The starting design is an antibody Fv that sits mainly against the strands of its target, a Mop domain-containing protein, and also touches a short helical stretch.

Starting design: VH: DVQLQQSGAELVRPGASVKLSCKASGYTDTHLYIHWVKQTPVHGLEWIGAINVGTGYTAYSQKFKGKATKTADKSSSTAYMELRSLTSEDSAVYYCTILEFIPPTGGYWGQGTLVTVSS VL: DIVMTQSPKSMSMSVGERVTLSCKASENVDLEISWYQQKPEQSPKLLIYGLAFRHTGVPDRFTGSGSATDFTLTLSSVQAEDLADYYCGQQDDNKVTFGAGTKLELK

Target: MNRLRAVVTQIEGEQNLHIITFDYEGSILKMMGLDLPKGLHVKSHVTLGVKPSHVAIAKNLSGELSYSNQLPAKIVSIENGKLLSNILLHVKGSEVQSFLTLSSSMRMNLQVGDDVTLLMKASELFVMEVEGV

Structure prediction before any mutation:
Amino acid sequence: MNRLRAVVTQIEGEQNLHIITFDYEGSILKMMGLDLPKGLHVKSHVTLGVKPSHVAIAKNLSGELSYSNQLPAKIVSIENGKLLSNILLHVKGSEVQSFLTLSSSMRMNLQVGDDVTLLMKASELFVMEVEGV
Amino acid sequence: DVQLQQSGAELVRPGASVKLSCKASGYTDTHLYIHWVKQTPVHGLEWIGAINVGTGYTAYSQKFKGKATKTADKSSSTAYMELRSLTSEDSAVYYCTILEFIPPTGGYWGQGTLVTVSS
Amino acid sequence: DIVMTQSPKSMSMSVGERVTLSCKASENVDLEISWYQQKPEQSPKLLIYGLAFRHTGVPDRFTGSGSATDFTLTLSSVQAEDLADYYCGQQDDNKVTFGAGTKLELK
């Protein structure tokens, strides 16, 4: 499980559907959720979670992607299994894992030291904890 | 090297409480999550809950809400778990562990603490 | 809470046999599956994380596989030192659940 420290900057909602905007070390992140965590409000400090299997990587990105969350990252290590590749990314002074198929990692020729874009869908982020609650 | 050192075995009477400790050393992440796990021959490993030692945030398995209370001392990197209203069903080995798998962290288990509840 | 169901509860094997242990989740847990080995009178040890990645020092005869809700740990050739209890576990949000374990014994 990847963990990202962030601060809530905006909460938008209609019925039980919420779009929450965060400041993550100067970058904007968005989360889509159906129920708000207890005690969550603007200026809340949170720990966001995202599964490594829900982290995508773009290399030499051209055009537009529907991902709401796009962060510059650098590959710091690669662990290859038989069918999977574990890509460790450095992002804003934190480390984030991305699990890819080995075939995708090889096709993209991912290398340690590559500058890439880390991608996360708003529906795949969640609040793990709210500080002070 | 990361190490989790747990407190010693406990022999306690029914209805009493016991407080177990788990001290982490060699861990450099400021957001240390300590998980507590109960082990019996009948049920195997059962997750009790977790605490973020840095923030005090807690999560509990629904089964163990009201039985277990977790606290932490950030300055000593020590997690505590108090078990209350002990019965013979609380007799078990209790582990603390780090389950996060971002190297070099994760996959570390304490040595276990045997709790025996007997009249 | 997610329920992890392991089968069988126990199995008896000869050295050199291929063993497959089963773990089923009540919901989709993606790749957030881990496997643990526990030898008698020892703490559990991590074997496999992220479905299929071996933890440091784990022999390559151990292979994790599966999809969505159905997961396996395979030993390609059982050794005497592999006699232990084996547990699967998953982490979703802030919650963790384990299977009840499978005991691996020699015939």
């Amino acid at each position: 499980m990847n963990r990202l420290r962030a601060v809530v900057t905006q909460i938008e909602g209609e019925q039980n559907l919420h779009i929450i905007t965060f400041d993550y070390e100067g970058s904007i992140l968005k989360m889509m959720g159906l129920d708000l965590p207890k005690g969550l409000h603007v200026k809340s400090h949170v720990t966001l979670g995202v599964k490594p299997s829900h982290v995508a990587i773009a290399k030499n990105l051209s055009g537009e992607l529907s991902y709401s969350n796009q962060l510059p990252a650098k590959i710091v290590s690669i662990e290859n299994g038989k069918l999977l590749s574990n890509i460790l990314l450095h992002v804003k002074g934190s480390e984030v894992q991305s699990f890819l198929t080995l075939s995708s990692s090889m096709r993209m020729n991912l290398q340690v030291g590559d500058d890439v874009t880390l991608l996360m869908k708003a529906s795949e982020l969640f609040v793990m904890e709210v500080e002070g609650v | 090297d990361v190490q989790l050192q747990q407190s010693g075995a406990e022999l306690v009477r029914p209805g009493a409480s016991v407080k177990l400790s788990c001290k982490a050393s060699g861990y450099t992440d400021t957001h240390l999550y300590i998980h507590w796990v109960k082990q019996t021959p009948v049920h195997g490993l059962e997750w009790i809950g977790a605490i973020n030692v840095g923030t005090g945030y807690t999560a509990y398995s629904q089964k163990f809400k009201g039985k277990a209370t977790k606290t932490a001392d950030k300055s000593s990197s020590t997690a505590y778990m108090e078990l209350r209203s002990l019965t013979s069903e609380d007799s078990a080995v209790y582990y603390c562990t780090i389950l996060e798998f971002i190297p070099p962290t994760g996959g570390y288990w304490g040595q276990g603490t045997l709790v025996t509840v007997s009249s | 809470d997610i329920v992890m169901t392991q089968s069988p509860k126990s199995m008896s094997m000869s050295v050199g046999e291929r063993v497959t242990l089963s773990c089923k989740a009540s919901e989709n847990v993606d790749l957030e599956i881990s496997w643990y080995q526990q030898k008698p009178e020892q703490s559990p040890k991590l074997l496999i994380y992220g479905l299929a990645f071996r933890h440091t020092g784990v022999p390559d005869r151990f292979t994790g596989s599966g999809s969505a809700t159905d997961f396996t740990l395979t030993l390609s050739s059982v050794q005497a030192e592999d006699l232990a209890d084996y547990y699967c576990g998953q982490q979703d949000d802030n919650k963790v659940t384990f299977g009840a374990g499978t005991k691996l014994e020699l015939k």

Binder residues are marked heavy or light and numbered sequentially along each chain. All other residues belong to the target. Heavy Tyr33, Asn52, Thr55 and Tyr57 gather around target Glu129, while heavy Glu100 forms a salt bridge with target Arg3. Light Leu31 and Phe53 rest against target Phe99, and light Asp30 and Asp92 pair with target Lys51.

Nothing here is measured in a lab: all structures and outcomes are computed predictions. Each trial modifies the reference, meaning the best design so far, and is compared with it.

Q: What would you expect light Val29Ala/Asp30Phe to do to binding, if anything?

A: Probably nothing, by the prediction, so the reference stays. Light Asp30 gives up a salt bridge to Lys51 and a hydrogen bond to His54, and the phenylalanine finds no steady partner. Light position 29 has none either way. Light Leu31 also slips off Phe99, yet these losses appear tolerable.

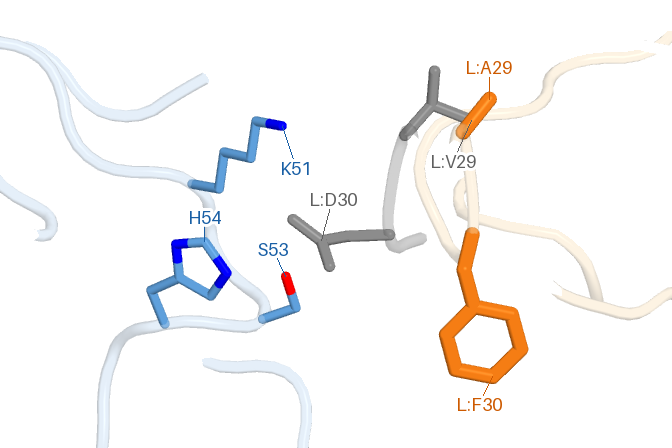
Light Val29Ala/Asp30Phe near target Lys51, Ser53 and His54, with old side chains gray, new ones orange and target residues blue. The close-ups each come from a single predicted structure, whose polar contacts are dashed; the text goes by what most predictions agree on, which may be fewer bonds.

Q: Up, down, or flat: predicted binding after light Asp30Leu/Leu31Gln?

A: Far down. The variant cannot be placed reliably, so its contacts are unknown. Light Leu31 lies against Ser53 and Phe99 in the reference, and a polar glutamine may suit that aromatic neighbor poorly. Its effect cannot be separated from replacing light Asp30 beside Lys51.

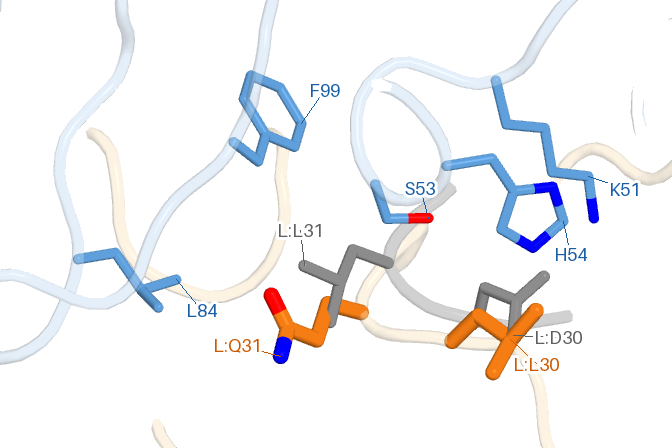
Light Asp30Leu/Leu31Gln with target Lys51, Ser53, His54, Leu84 and Phe99.

Q: Verdict on heavy Pro103Asp with light Tyr49Gly?

A: Predicted to be very detrimental, with no dependable binding pose. Heavy Pro103 only grazes Glu95 and Gln97, and an aspartate there might be repelled by Glu95. Glycine also removes the side chain through which light Tyr49 hydrogen-bonds to Glu79. Either could be responsible.

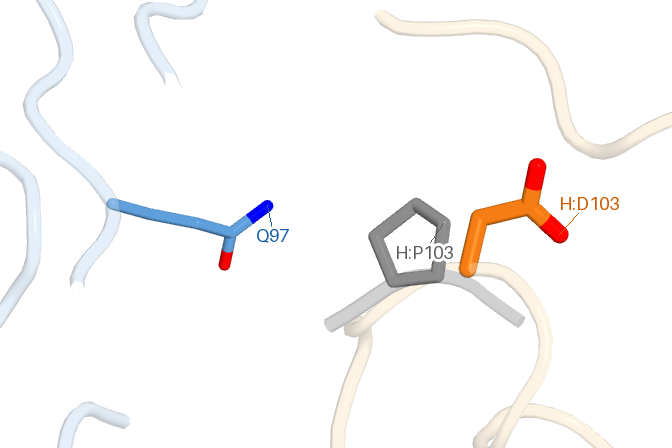
Heavy Pro103Asp beside target Gln97.

Q: How would you expect heavy Pro103Arg to affect binding?

A: It is predicted to strengthen it greatly, and this becomes the reference. Arginine packs against Gln97, which proline only brushed, and its charge may suit nearby Glu95. Heavy Ile102 gains packing with Met1 and Pro52. Heavy His31 trades its hydrogen bond to Arg5 for contact with Arg3, while heavy Glu100 loses its Arg3 salt bridge.

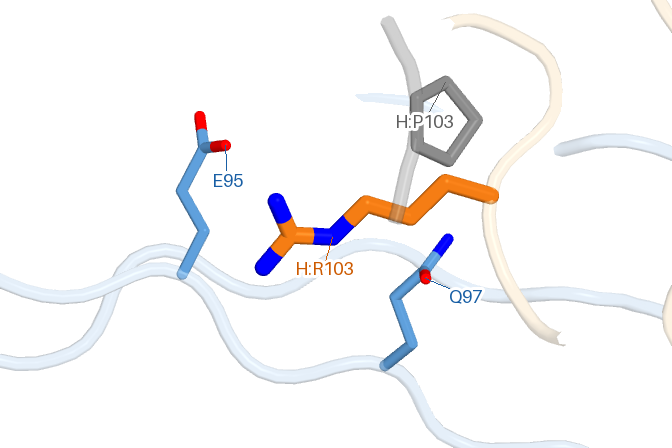
Heavy Pro103Arg with target Glu95 and Gln97.

Q: Up, down, or flat: modelled binding after light Phe53Tyr/Asp93Asn?

A: Sharply down, with no trustworthy placement. Light Phe53 nestles among Glu79, Leu84, Ser85, Asn86 and Phe99, where an added hydroxyl may not fit. Light Asp93 only skims Met1, Phe126 and Met128, making the ring the likelier cause, though this is unproven.

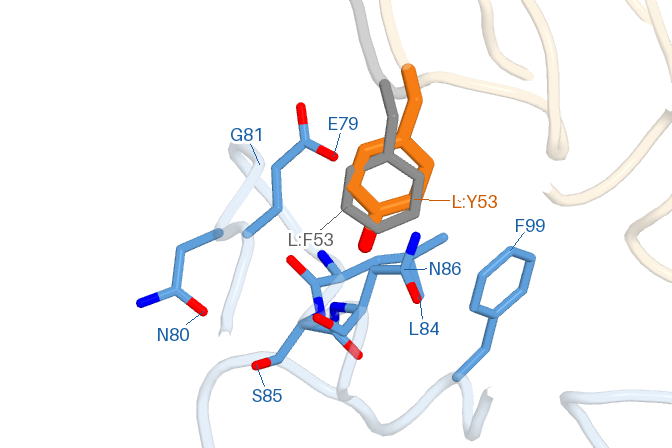
Light Phe53Tyr among target Glu79, Leu84, Ser85, Asn86 and Phe99.

Q: Verdict on light Phe53Lys?

A: Strongly detrimental in the prediction, and the pose is again uncertain. This lone substitution shows that the position is sensitive. A flexible, charged lysine probably cannot replace the ring's packing against Leu84 and Phe99, even with acidic Glu79 nearby.

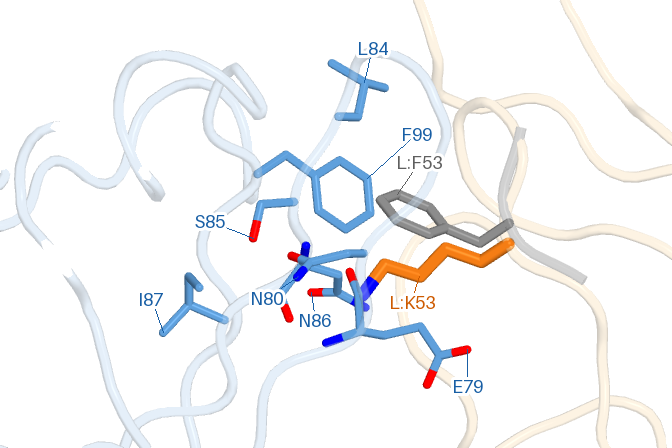
Light Phe53Lys laid onto the earlier design's pose, with target Glu79, Leu84, Asn86 and Phe99.

Q: What should heavy His31Ser/Thr55Phe do to binding, if anything?

A: Weaken it, the prediction says. Heavy His31 leans on Arg3 and Arg5, while the smaller serine holds neither. Heavy Phe55 keeps contact with Glu131 and reaches Arg5, but lacks threonine's hydrogen bond to Glu129. The new packing, and a bond gained from light Tyr49 to Glu79, apparently fail to compensate.

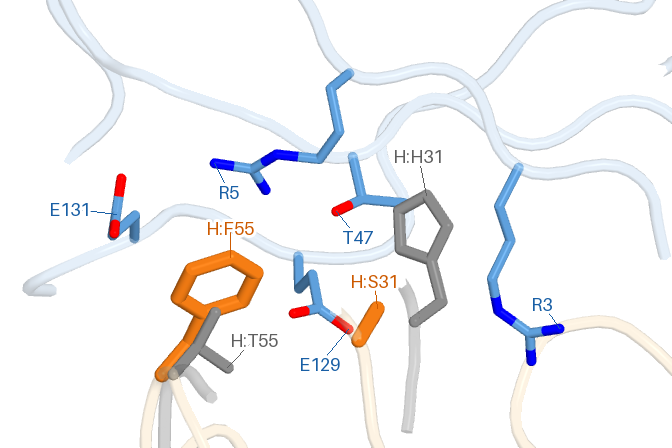
Heavy His31Ser/Thr55Phe with target Arg3, Arg5, Glu129 and Glu131.

Q: Up, down, or flat: predicted binding after heavy Tyr33Arg with light Asp93Gly?

A: Up, and both substitutions enter the reference. Heavy Arg33 turns tyrosine's hydrogen bond to Glu129 into a salt bridge and still lies against Arg3, despite their like charges. Light position 93 remains marginal. Hydrogen bonds form from heavy His31 to Arg5 and from light Tyr49 to Glu79, while heavy Thr55 loses its bond to Glu129. The salt bridge plausibly explains the gain, but it is not tested alone.

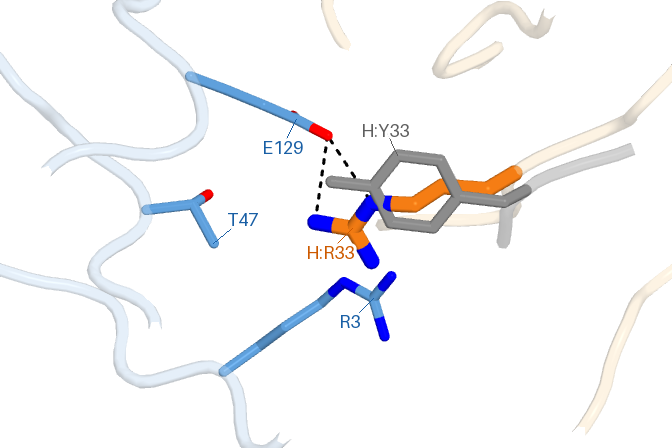
Heavy Tyr33Arg with target Arg3, Thr47 and Glu129.

Q: Verdict on light Leu31Phe?

A: Neutral as computed, so leucine stays. The ring keeps the contacts with Ser53 and Phe99 and adds Leu84, and light Asp30 regains its Lys51 salt bridge. Either hydrophobic side chain seems adequate, and extra contacts need not mean a better design.

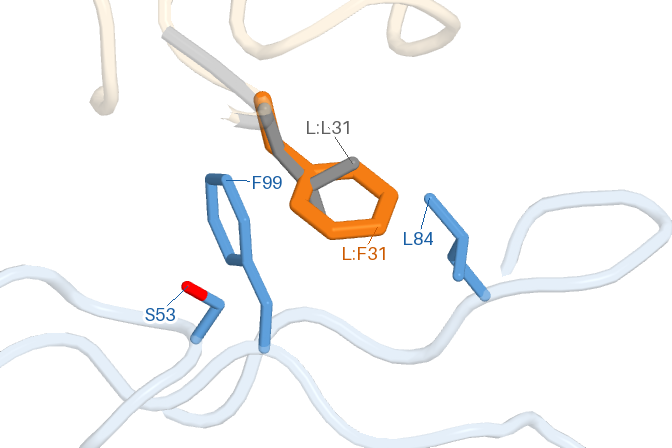
Light Leu31Phe with target Ser53, Leu84 and Phe99.

Q: What effect on binding would you expect from heavy Tyr57Asn with light Tyr49Glu?

A: A large predicted weakening, and the pose shifts. Heavy Asn57 exchanges tyrosine's hydrogen bond to the Met128 backbone for bonds to Glu129 and the Val130 backbone. Light Glu49 loses the bond to Glu79, which may repel it, and only grazes Gln97 and Phe99. Contacts around Arg3 rearrange, and heavy Ile102 leaves Met1. One or both tyrosines may help set the binder's orientation.

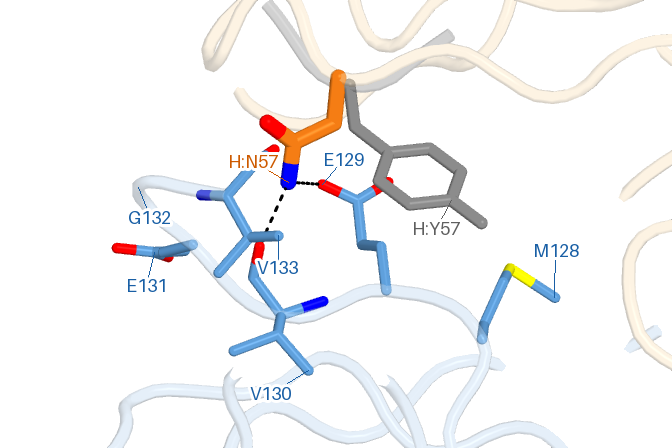
Heavy Tyr57Asn beside the target stretch from Met128 to Val133.

Q: Up, down, or flat: computed binding after light Gln91Arg?

A: Far down. Glutamine scarcely reaches Met1 and Arg3. Arginine packs against Met1 and hydrogen-bonds to its backbone, but brings a positive charge close to Arg3. Unlike heavy Arg33, it has no salt bridge to the target to offset that likely repulsion.

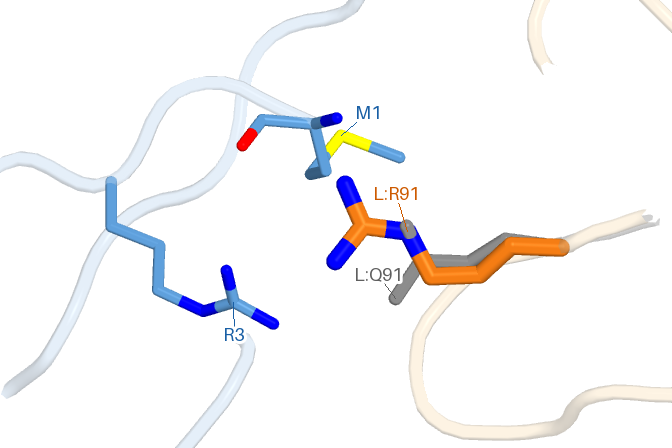
Light Gln91Arg with target Met1 and Arg3.

Q: Verdict on heavy Ile102Thr with light Leu51Ala?

A: Predicted to be beneficial, and both carry forward into the reference. Heavy Thr102 keeps isoleucine's packing with Pro52 and Phe99, drops a backbone bond to Asn86, and hydrogen-bonds to Gln97 and the Met1 backbone. Heavy Arg103 gains bonds to Asn2 and the Glu95 backbone, and heavy Glu100 recovers its Arg3 salt bridge. This polar network may explain the gain, although light position 51, without steady contact before or after, could act indirectly.

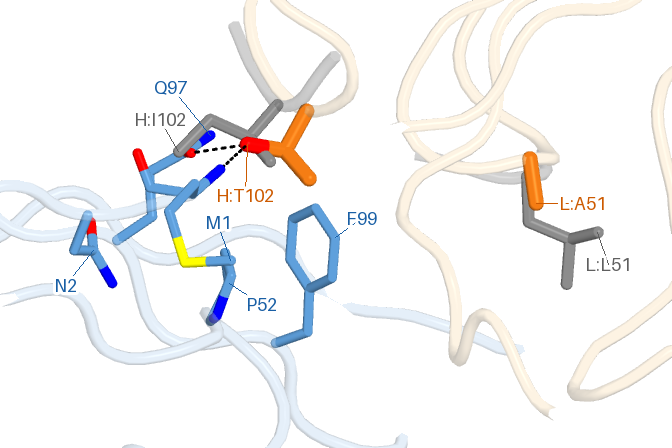
Heavy Ile102Thr and light Leu51Ala with target Met1, Asn2, Pro52, Gln97 and Phe99.

Q: How do you expect binding to respond to light Leu31Asp/Gly93Met?

A: It is predicted to weaken. Light Asp31 still touches Phe99 but loses leucine's contact with Leu84, and its charge probably sits poorly on this hydrophobic patch. Light Met93 gains packing with Phe126, and light Asp30 switches its polar bonds from Ser53 to Lys51 and His54. Neither substitution can be blamed alone.

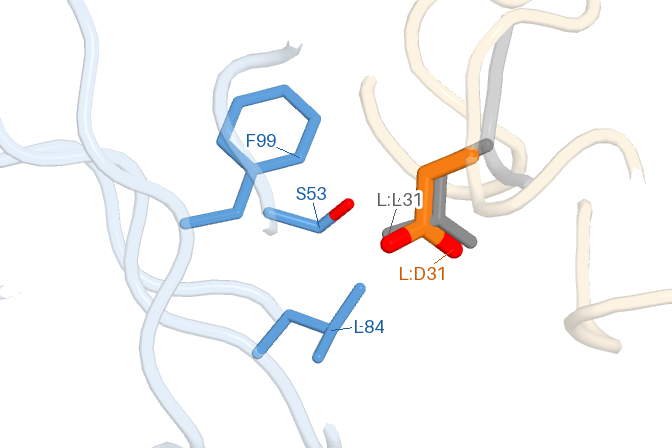
Light Leu31Asp with target Ser53, Leu84 and Phe99.

Q: Up, down, or flat: predicted binding after heavy Asn52His?

A: Down. Asparagine hydrogen-bonds to Glu129, whereas histidine hardly meets it. Histidine can also donate hydrogen bonds, so the difficulty is probably its size or geometry. Light Glu32 gains contact with Lys51, which does not make up the loss.

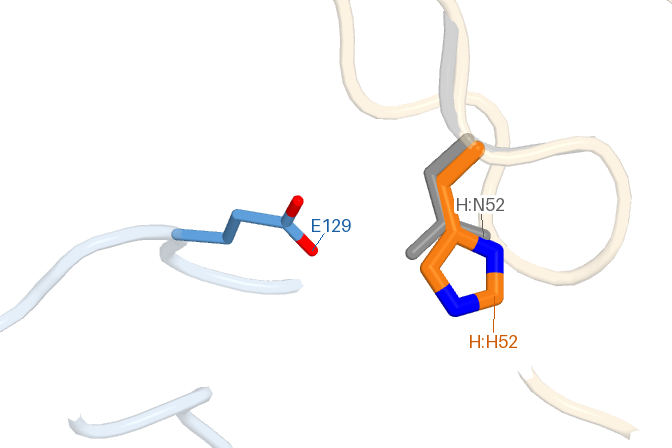
Heavy Asn52His beside target Glu129.

Q: Verdict on heavy Arg103Ser with light Glu32Gly?

A: Detrimental, as modelled. Serine loses arginine's hydrogen bonds to Asn2, Gln97 and the Glu95 backbone, and heavy Thr102 also loses a bond to Gln97. Glycine removes light Glu32's packing against Met1 and its bond to that residue's backbone. Both losses may contribute.

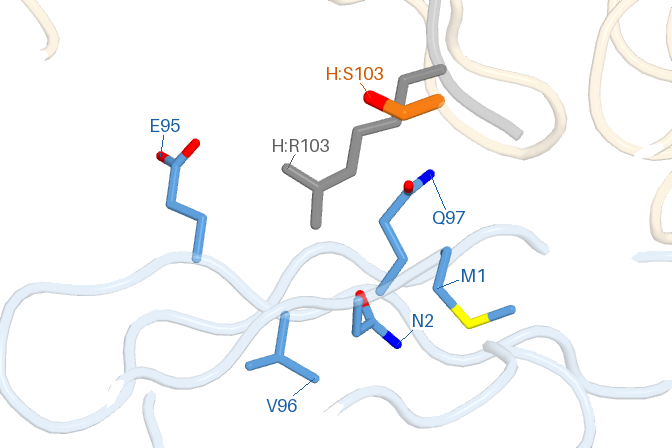
Heavy Arg103Ser with target Met1, Asn2, Glu95, Val96 and Gln97.

Q: What would you expect heavy Tyr57Arg with light Gly50Asp to do to binding?

A: The prediction is much weaker binding, with no reliable pose. Arginine might pair with Glu129, but it replaces a tyrosine that already packs there and bonds to the Met128 backbone. Light Gly50 just brushes Phe99, where aspartate would add bulk and charge. The two effects cannot be separated.

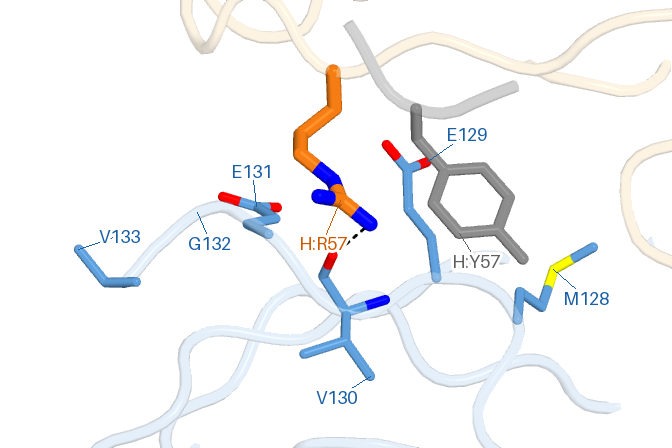
Heavy Tyr57Arg beside the target stretch from Met128 to Val133.

The best design overall carries heavy Tyr33Arg/Ile102Thr/Pro103Arg and light Leu51Ala/Asp93Gly. Its interface is confidently modelled, and it is predicted to be far better than the start.

Final design: VH: DVQLQQSGAELVRPGASVKLSCKASGYTDTHLRIHWVKQTPVHGLEWIGAINVGTGYTAYSQKFKGKATKTADKSSSTAYMELRSLTSEDSAVYYCTILEFTRPTGGYWGQGTLVTVSS VL: DIVMTQSPKSMSMSVGERVTLSCKASENVDLEISWYQQKPEQSPKLLIYGAAFRHTGVPDRFTGSGSATDFTLTLSSVQAEDLADYYCGQQDGNKVTFGAGTKLELK

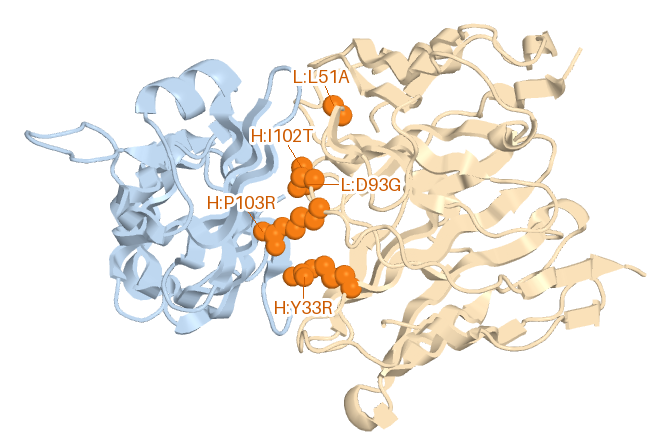
The whole final complex, with the target pale blue, the binder pale orange and side chains that differ from the start as orange spheres.

Against this target, the predictions favor polar contacts from the heavy chain. Arginine at heavy 103, beside Gln97 and Glu95, is the clearest single gain, and threonine at heavy 102 fits the same network. Target Glu129 appears well served by heavy Arg33, Asn52 and Tyr57, though only the asparagine's position is tested alone.

From the light chain, they favor hydrophobic cover over Leu84 and Phe99, with phenylalanine at light 53 and leucine or phenylalanine at light 31. Paired substitutions also suggest keeping light Tyr49 for Glu79, light Glu32 for Met1 and heavy His31 for Arg5, while light Asp30 seems less essential. The predictions argue against charged or more polar side chains on the Phe99 patch, histidine at heavy 52, and a positive charge beside target Arg3 that has no acidic partner.